The starting design was a helical minibinder of 72 residues, set against a HicB family antitoxin from a type II toxin-antitoxin system of Euryarchaeota.

Target sequence: MKIIFTALIKGEAEGGYSVLCPELGVASQGETIGEVKKNMVEAVELYLESAKDIGILEEILEEAGIDIKTTKEPIVLSEYVSTPLQACLE

Starting sequence: SMEFVRLLRKAKSLEEAREIAERFEKAVFEMPGLSDKEKAKLLLQHLAAGVPPEFAREVFEDAKEFIKKPMN

In silico complex, binder last:
Amino acid sequence: MKIIFTALIKGEAEGGYSVLCPELGVASQGETIGEVKKNMVEAVELYLESAKDIGILEEILEEAGIDIKTTKEPIVLSEYVSTPLQACLE
Amino acid sequence: SMEFVRLLRKAKSLEEAREIAERFEKAVFEMPGLSDKEKAKLLLQHLAAGVPPEFAREVFEDAKEFIKKPMN
Repeated sequence: MKIIFTALIKGEAEGGYSVLCPELGVASQGETIGEVKKNMVEAVELYLESAKDIGILEEILEEAGIDIKTTKEPIVLSEYVSTPLQACLE
Repeated sequence: SMEFVRLLRKAKSLEEAREIAERFEKAVFEMPGLSDKEKAKLLLQHLAAGVPPEFAREVFEDAKEFIKKPMN
């Protein structure tokens, strides 16, 4: 199963980047845009895989408004850079 | 919180990552006003953000066991 999620990337004043997925509540960080994207995908994959293993995945996706049949387009909500990223679940 | 995420990111060994994660697991378990599912979601979200990739699978297995068999 593949999902598309929103990643809001923000540059930090002290350097590096932070990222938030608002629909899943997962956050991450990295030193470069590429690193933060990679870290975010890894974080989301592990989060959702673990949620599936304990039986709460469908509830999490419903609360997030994620339809596994439909891909949501990224949106820019503020000064954040919004970009679609893909995670793969078994 | 973000403090546990920062500590997890700095872990240099599996033992250290497990100790930090265990502290957070206990803290979440003690939070009033959250359902078991909300506690599980909060725990997994913070671990996903913080745990170094090389330790992630083992730390997540510990967390899933904690969620399935909550301890006092």

All structures and binding outcomes described here were computed, not measured.

The binder sat on the target mainly through its third and fourth helices. From helix 3, Lys37 and Lys41 lay against target Ile56 and Ile60 and formed salt bridges with Glu59 and Glu63, respectively. Binder Leu44, Gln45 and Ala48 gathered around target Tyr47. From helix 4, Phe60 covered target Leu46, Lys64 paired with target Asp53, and Ile67 and Lys68 rested on target Ile54.

## Trial 1: K41E, L44M and F60L

This mutant was predicted to bind less avidly than the parent sequence, here the starting design. Binder Met44 and Leu60 kept their predecessors' contacts. Glu41 still touched target Ile60, but set a negative charge beside Glu63, which now paired with binder Lys37. Repulsion was a plausible cause, although no replacement was tested alone.

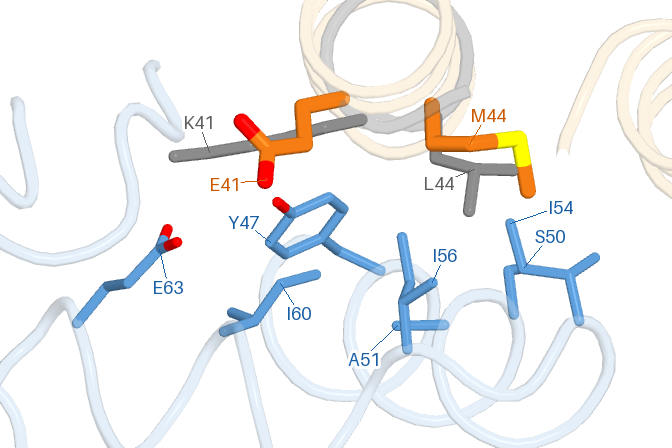
L44M and K41E with target Tyr47, Ser50, Ile60 and Glu63, showing old side chains in gray, new ones in orange and target residues in blue. In every panel, a dashed line is a polar contact in that particular model; the text counts only contacts that most of the models share.

## Trial 2: K64R

The computed verdict on K64R was beneficial, and it was carried forward. The lysine had lain across target Ser50, Asp53 and Ile54. Arginine kept that packing but formed its salt bridge with target Glu49, while binder Lys68 took over Asp53. Its longer reach and broad guanidinium group probably let the binder engage both acids, even though binder Glu65 now lay near Asp53.

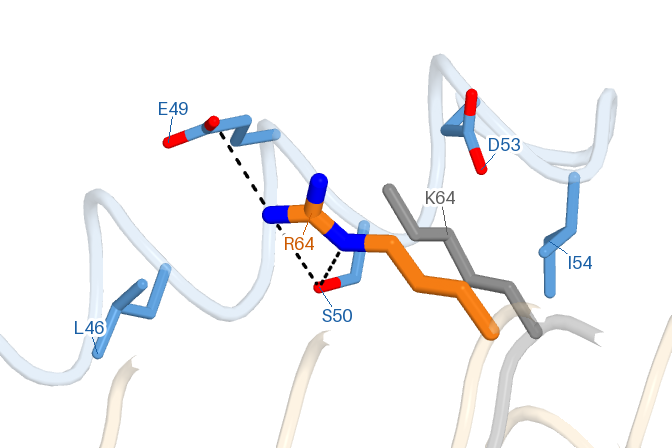
K64R with target Glu49, Ser50, Asp53 and Ile54.

## Trial 3: L44Y, R57W and R64Y

Predicted affinity sank far below that of the parent sequence, and the variant could not be placed reliably on the target. Binder Arg57 and Arg64 had both paired with target Glu49, while Leu44 had fitted against target Tyr47 and Ser50. Lost charge, added aromatic bulk or both could have been responsible.

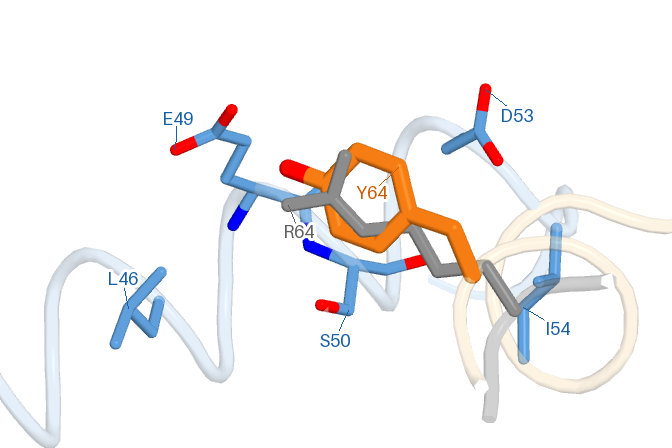
R64Y laid onto the earlier design's pose, with target Glu49, Ser50, Asp53 and Ile54.

## Trial 4: A48I

Applied to this binder, A48I was predicted to be detrimental to binding. Alanine had only grazed target Val26, Ala27 and Ala43. Isoleucine pressed against Val26, Ala43 and Tyr47, but binder Gln45 lost its hydrogen bond to the backbone of target Leu24, and binder Lys37 lost its salt bridge. The branched side chain seemed to act as a wedge, gaining local contact at the expense of the rest of helix 3.

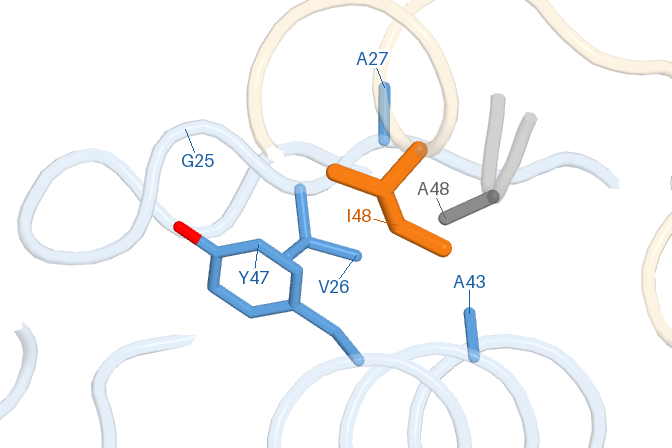
A48I with target Val26, Ala27, Ala43 and Tyr47.

## Trial 5: L44S

The L44S mutant was expected to bind far less avidly than the parent sequence. Leucine had supplied a nonpolar surface to target Tyr47 and Ser50, and with serine no dependable bound arrangement emerged. A short, polar side chain presumably could not cover the tyrosine ring.

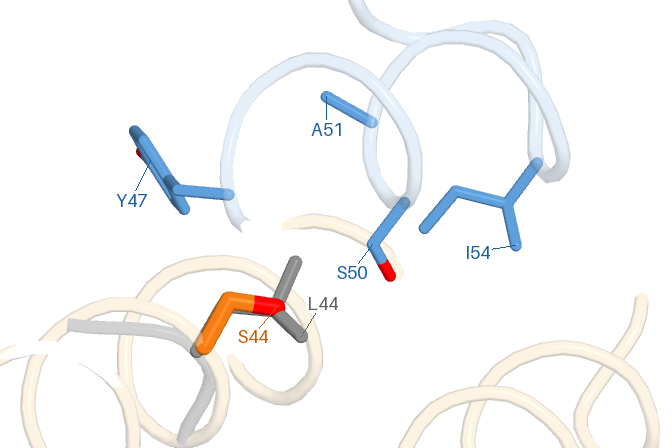
L44S with target Tyr47, Ser50, Ala51 and Ile54.

## Trial 6: K37I

The modelled verdict on K37I was favorable, and it joined Arg64 in the parent sequence. Isoleucine gave up the salt bridge to target Glu59 but packed against both Ile56 and Glu59, and binder Lys41 regained a contact with target Ile60 lost in trial 2. Exposed salt bridges compete with water and often contribute little, so a compact hydrophobic group may have suited this isoleucine-rich patch better.

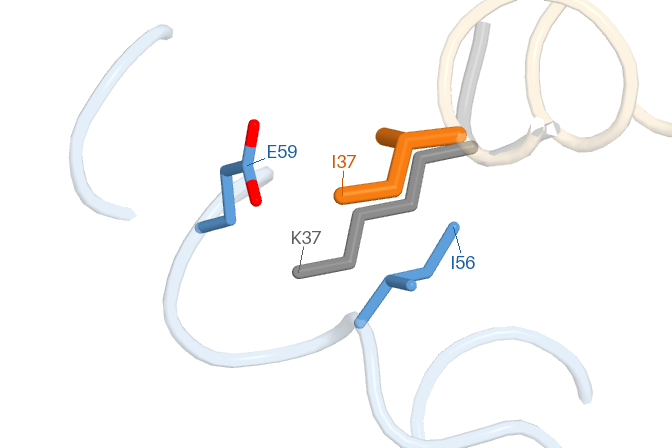
K37I with target Ile56 and Glu59.

## Trial 7: L7Q, E30S and K41R

Computed affinity fell far below that of the parent sequence. The contacts offered little explanation: binder positions 7 and 30 had no lasting hold on the target, Arg41 preserved the contacts with target Ile60 and Glu63, and only binder Ala49's packing against target Ala27 disappeared. Glutamine at position 7 might have disturbed the binder's own fold, but its effect was not isolated.

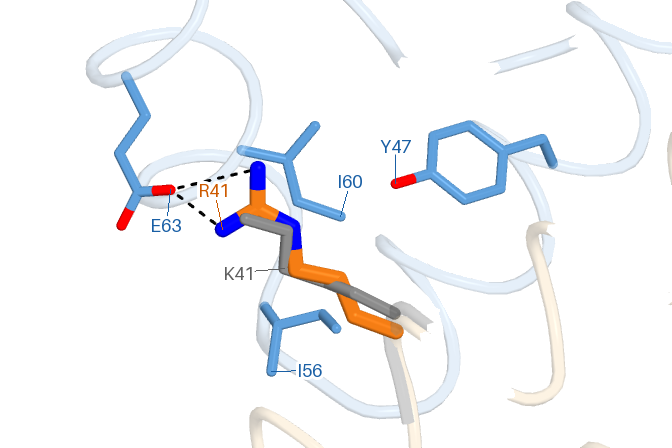
K41R with target Tyr47, Ile56, Ile60 and Glu63.

## Trial 8: F24L

F24L was predicted to be neutral for binding and was not retained at this step. Binder position 24 lay in helix 2, where neither phenylalanine nor leucine made persistent contact with the target, consistent with the unchanged outcome.

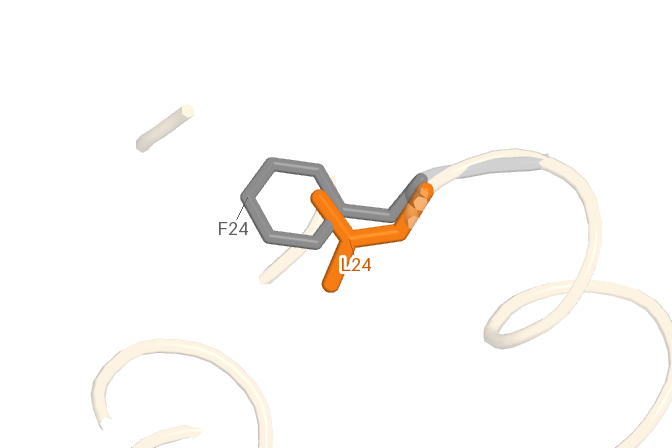
F24L in the binder, with no target residue close enough to be drawn.

## Trial 9: A48Y

The A48Y mutant was predicted to bind much less avidly than the parent sequence, and no convincing complex was obtained. The space facing target Val26, Ala27 and Ala43 apparently had no room for an aromatic ring. Together with the milder loss from isoleucine, this suggested a penalty that grew with side-chain size.

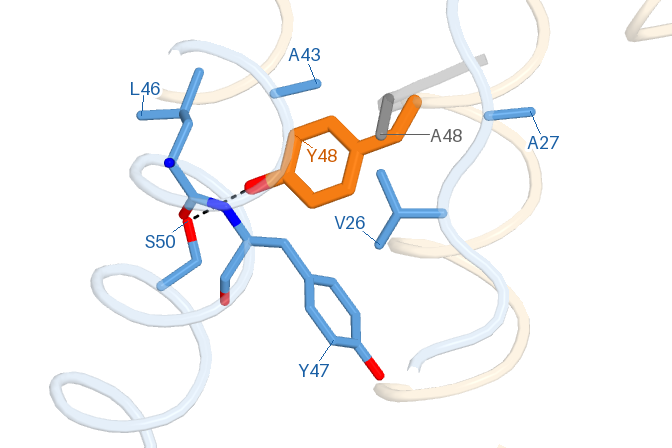
A48Y with target Val26, Ala27, Ala43 and Tyr47.

## Trial 10: Q45A, P53A and F60M

The computed verdict on this variant was detrimental. Binder Ala45 still touched target Tyr47, but lost glutamine's contact with target Gly25 and its hydrogen bond to the Leu24 backbone. Binder Met60 stayed on target Leu46, while Ala53 lost proline's faint contact with target Asn39 and Glu42. Binder Arg9 and Arg57 also lost their polar links to target Gln29 and Glu49. Removing the glutamine amide may have loosened the interface, though the three effects could not be separated.

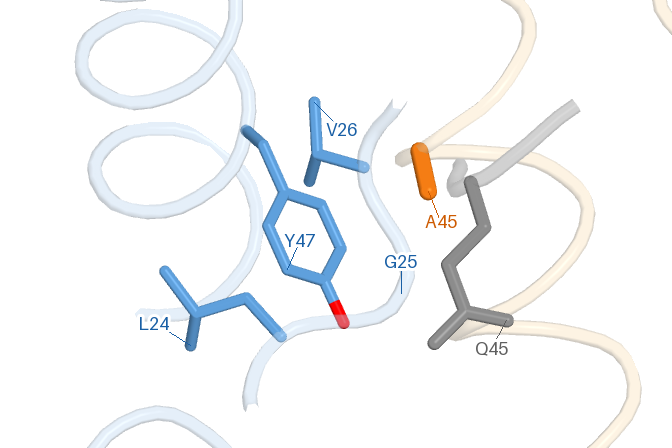
Q45A with target Leu24, Gly25, Val26 and Tyr47.

## Trial 11: R64K

Modelled affinity dropped far below that of the parent sequence. Arginine had formed a salt bridge with target Glu49 and, in this background, a hydrogen bond to Ser50. Lysine made neither and returned to Asp53, which lost its pairing with binder Lys68. Since the charge was unchanged, the reversal pointed to the geometry of the guanidinium group, as trial 2 had.

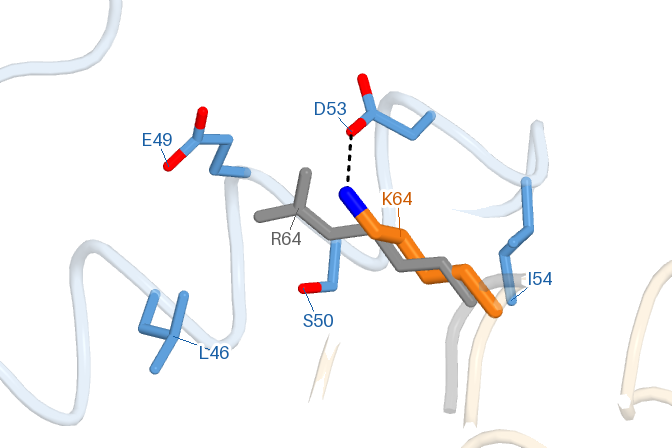
R64K with target Glu49, Ser50, Asp53 and Ile54.

## Trial 12: L44P

In this binder, L44P was predicted to be severely detrimental, leaving the bound position uncertain. Proline lacks a backbone amide hydrogen, so it probably distorted helix 3 as well as removing leucine's packing against target Tyr47 and Ser50.

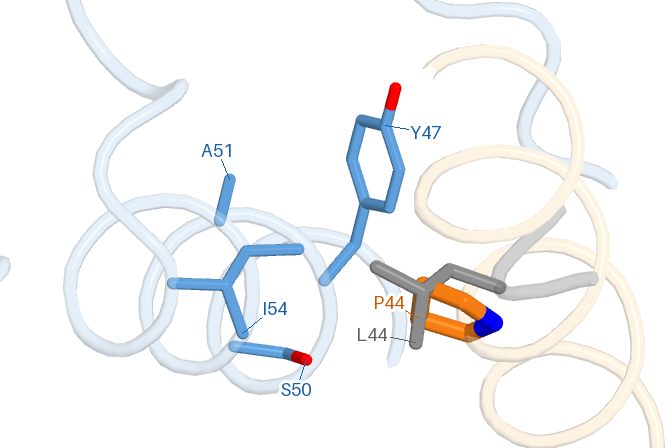
L44P with target Tyr47, Ser50, Ala51 and Ile54.

## Trial 13: S35T

The S35T mutant was expected to bind about as well as the parent sequence and was not kept. This conservative replacement added a methyl group in a binder loop, where neither residue steadily engaged the target.

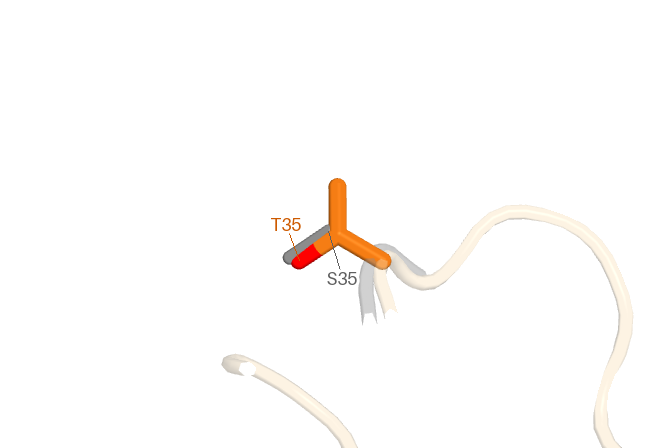
S35T, with no target residue near enough to be drawn.

## Trial 14: F60S, R64F and K68E

The predicted verdict was strongly detrimental, with no trustworthy placement on the target. The replacements removed the ring covering target Leu46, took away an arginine paired with Glu49 and reversed the charge facing Asp53. Each was a plausible liability, and their shares remained unknown.

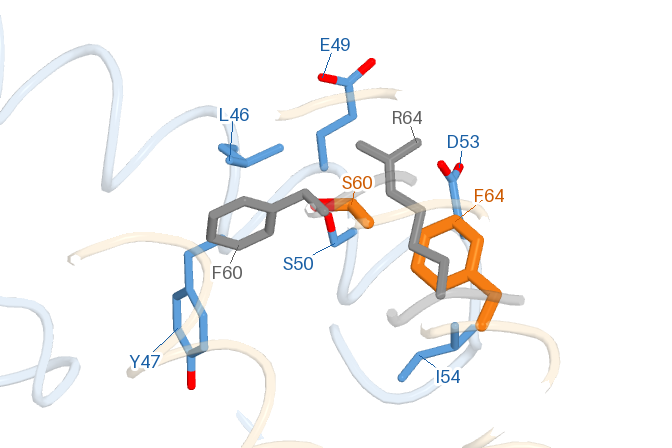
R64F and F60S with target Leu46, Glu49, Ser50 and Asp53.

## Trial 15: F24L, E30G and D36K

Predicted affinity rose above that of the parent sequence, and all three replacements were carried forward. Binder positions 24 and 30 in helix 2 and 36 in helix 3 made no sustained target contact before or after, and binder Ala49 eased away from target Ala27, so the contacts did not explain the gain. F24L alone had been neutral. Removing two acids and adding a lysine might have suited the acidic target at longer range, but no variant isolated that effect.

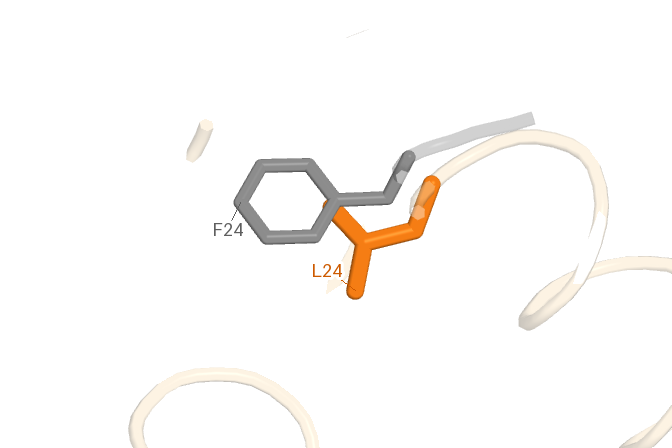
F24L in the binder, with no target residue within drawing distance.

## Trial 16: A48R, A49L and F60R

Applied together, these replacements were predicted to be highly detrimental to binding, and no reliable complex resulted. Two binder alanines that had skimmed the surface around target Ala27 became bulky, while the phenylalanine on target Leu46 became charged. Crowding would fit the earlier results at position 48, though lost hydrophobic packing could also have contributed.

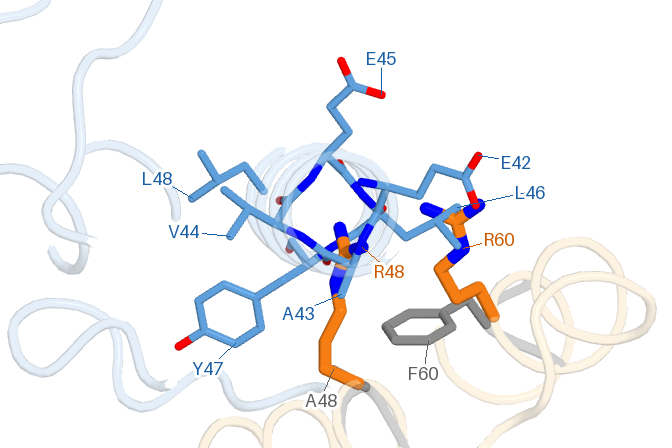
A48R and F60R laid onto the earlier design's pose, with target Glu42, Ala43, Leu46 and Tyr47.

## The resulting design

The best design overall came from trial 15 and carried F24L, E30G, D36K, K37I and K64R. It was predicted to bind far better than the starting design.

Final sequence: SMEFVRLLRKAKSLEEAREIAERLEKAVFGMPGLSKIEKAKLLLQHLAAGVPPEFAREVFEDAREFIKKPMN

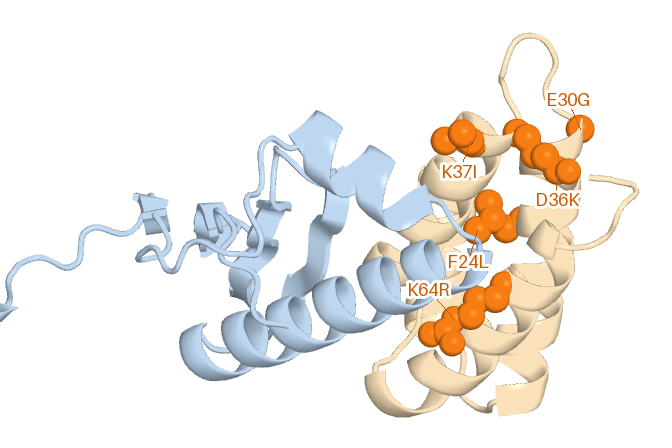
The whole final complex, with the target pale blue, the binder pale orange and the side chains that differ from the start as orange spheres.

Against this target, the predictions favored a hydrophobic center bordered by positive charge. The nonpolar contacts were binder Leu44 on target Tyr47, Phe60 on Leu46, Ile67 on Ile54 and Ile37 on Ile56. Around them, binder Arg57 and Arg64 met target Glu49, Lys68 met Asp53 and Lys41 met Glu63, while the amide of binder Gln45 held the target backbone at Leu24.

Single replacements gave the firmest evidence, supporting leucine at binder position 44, isoleucine over lysine at 37, arginine over lysine at 64 and a small residue at 48. The other preferences rested on modelled contacts or combined replacements. The predictions disfavored bulk at 48, serine or proline at 44 and, less certainly, acidic side chains facing the target's carboxylates or polar ones in place of binder Phe60.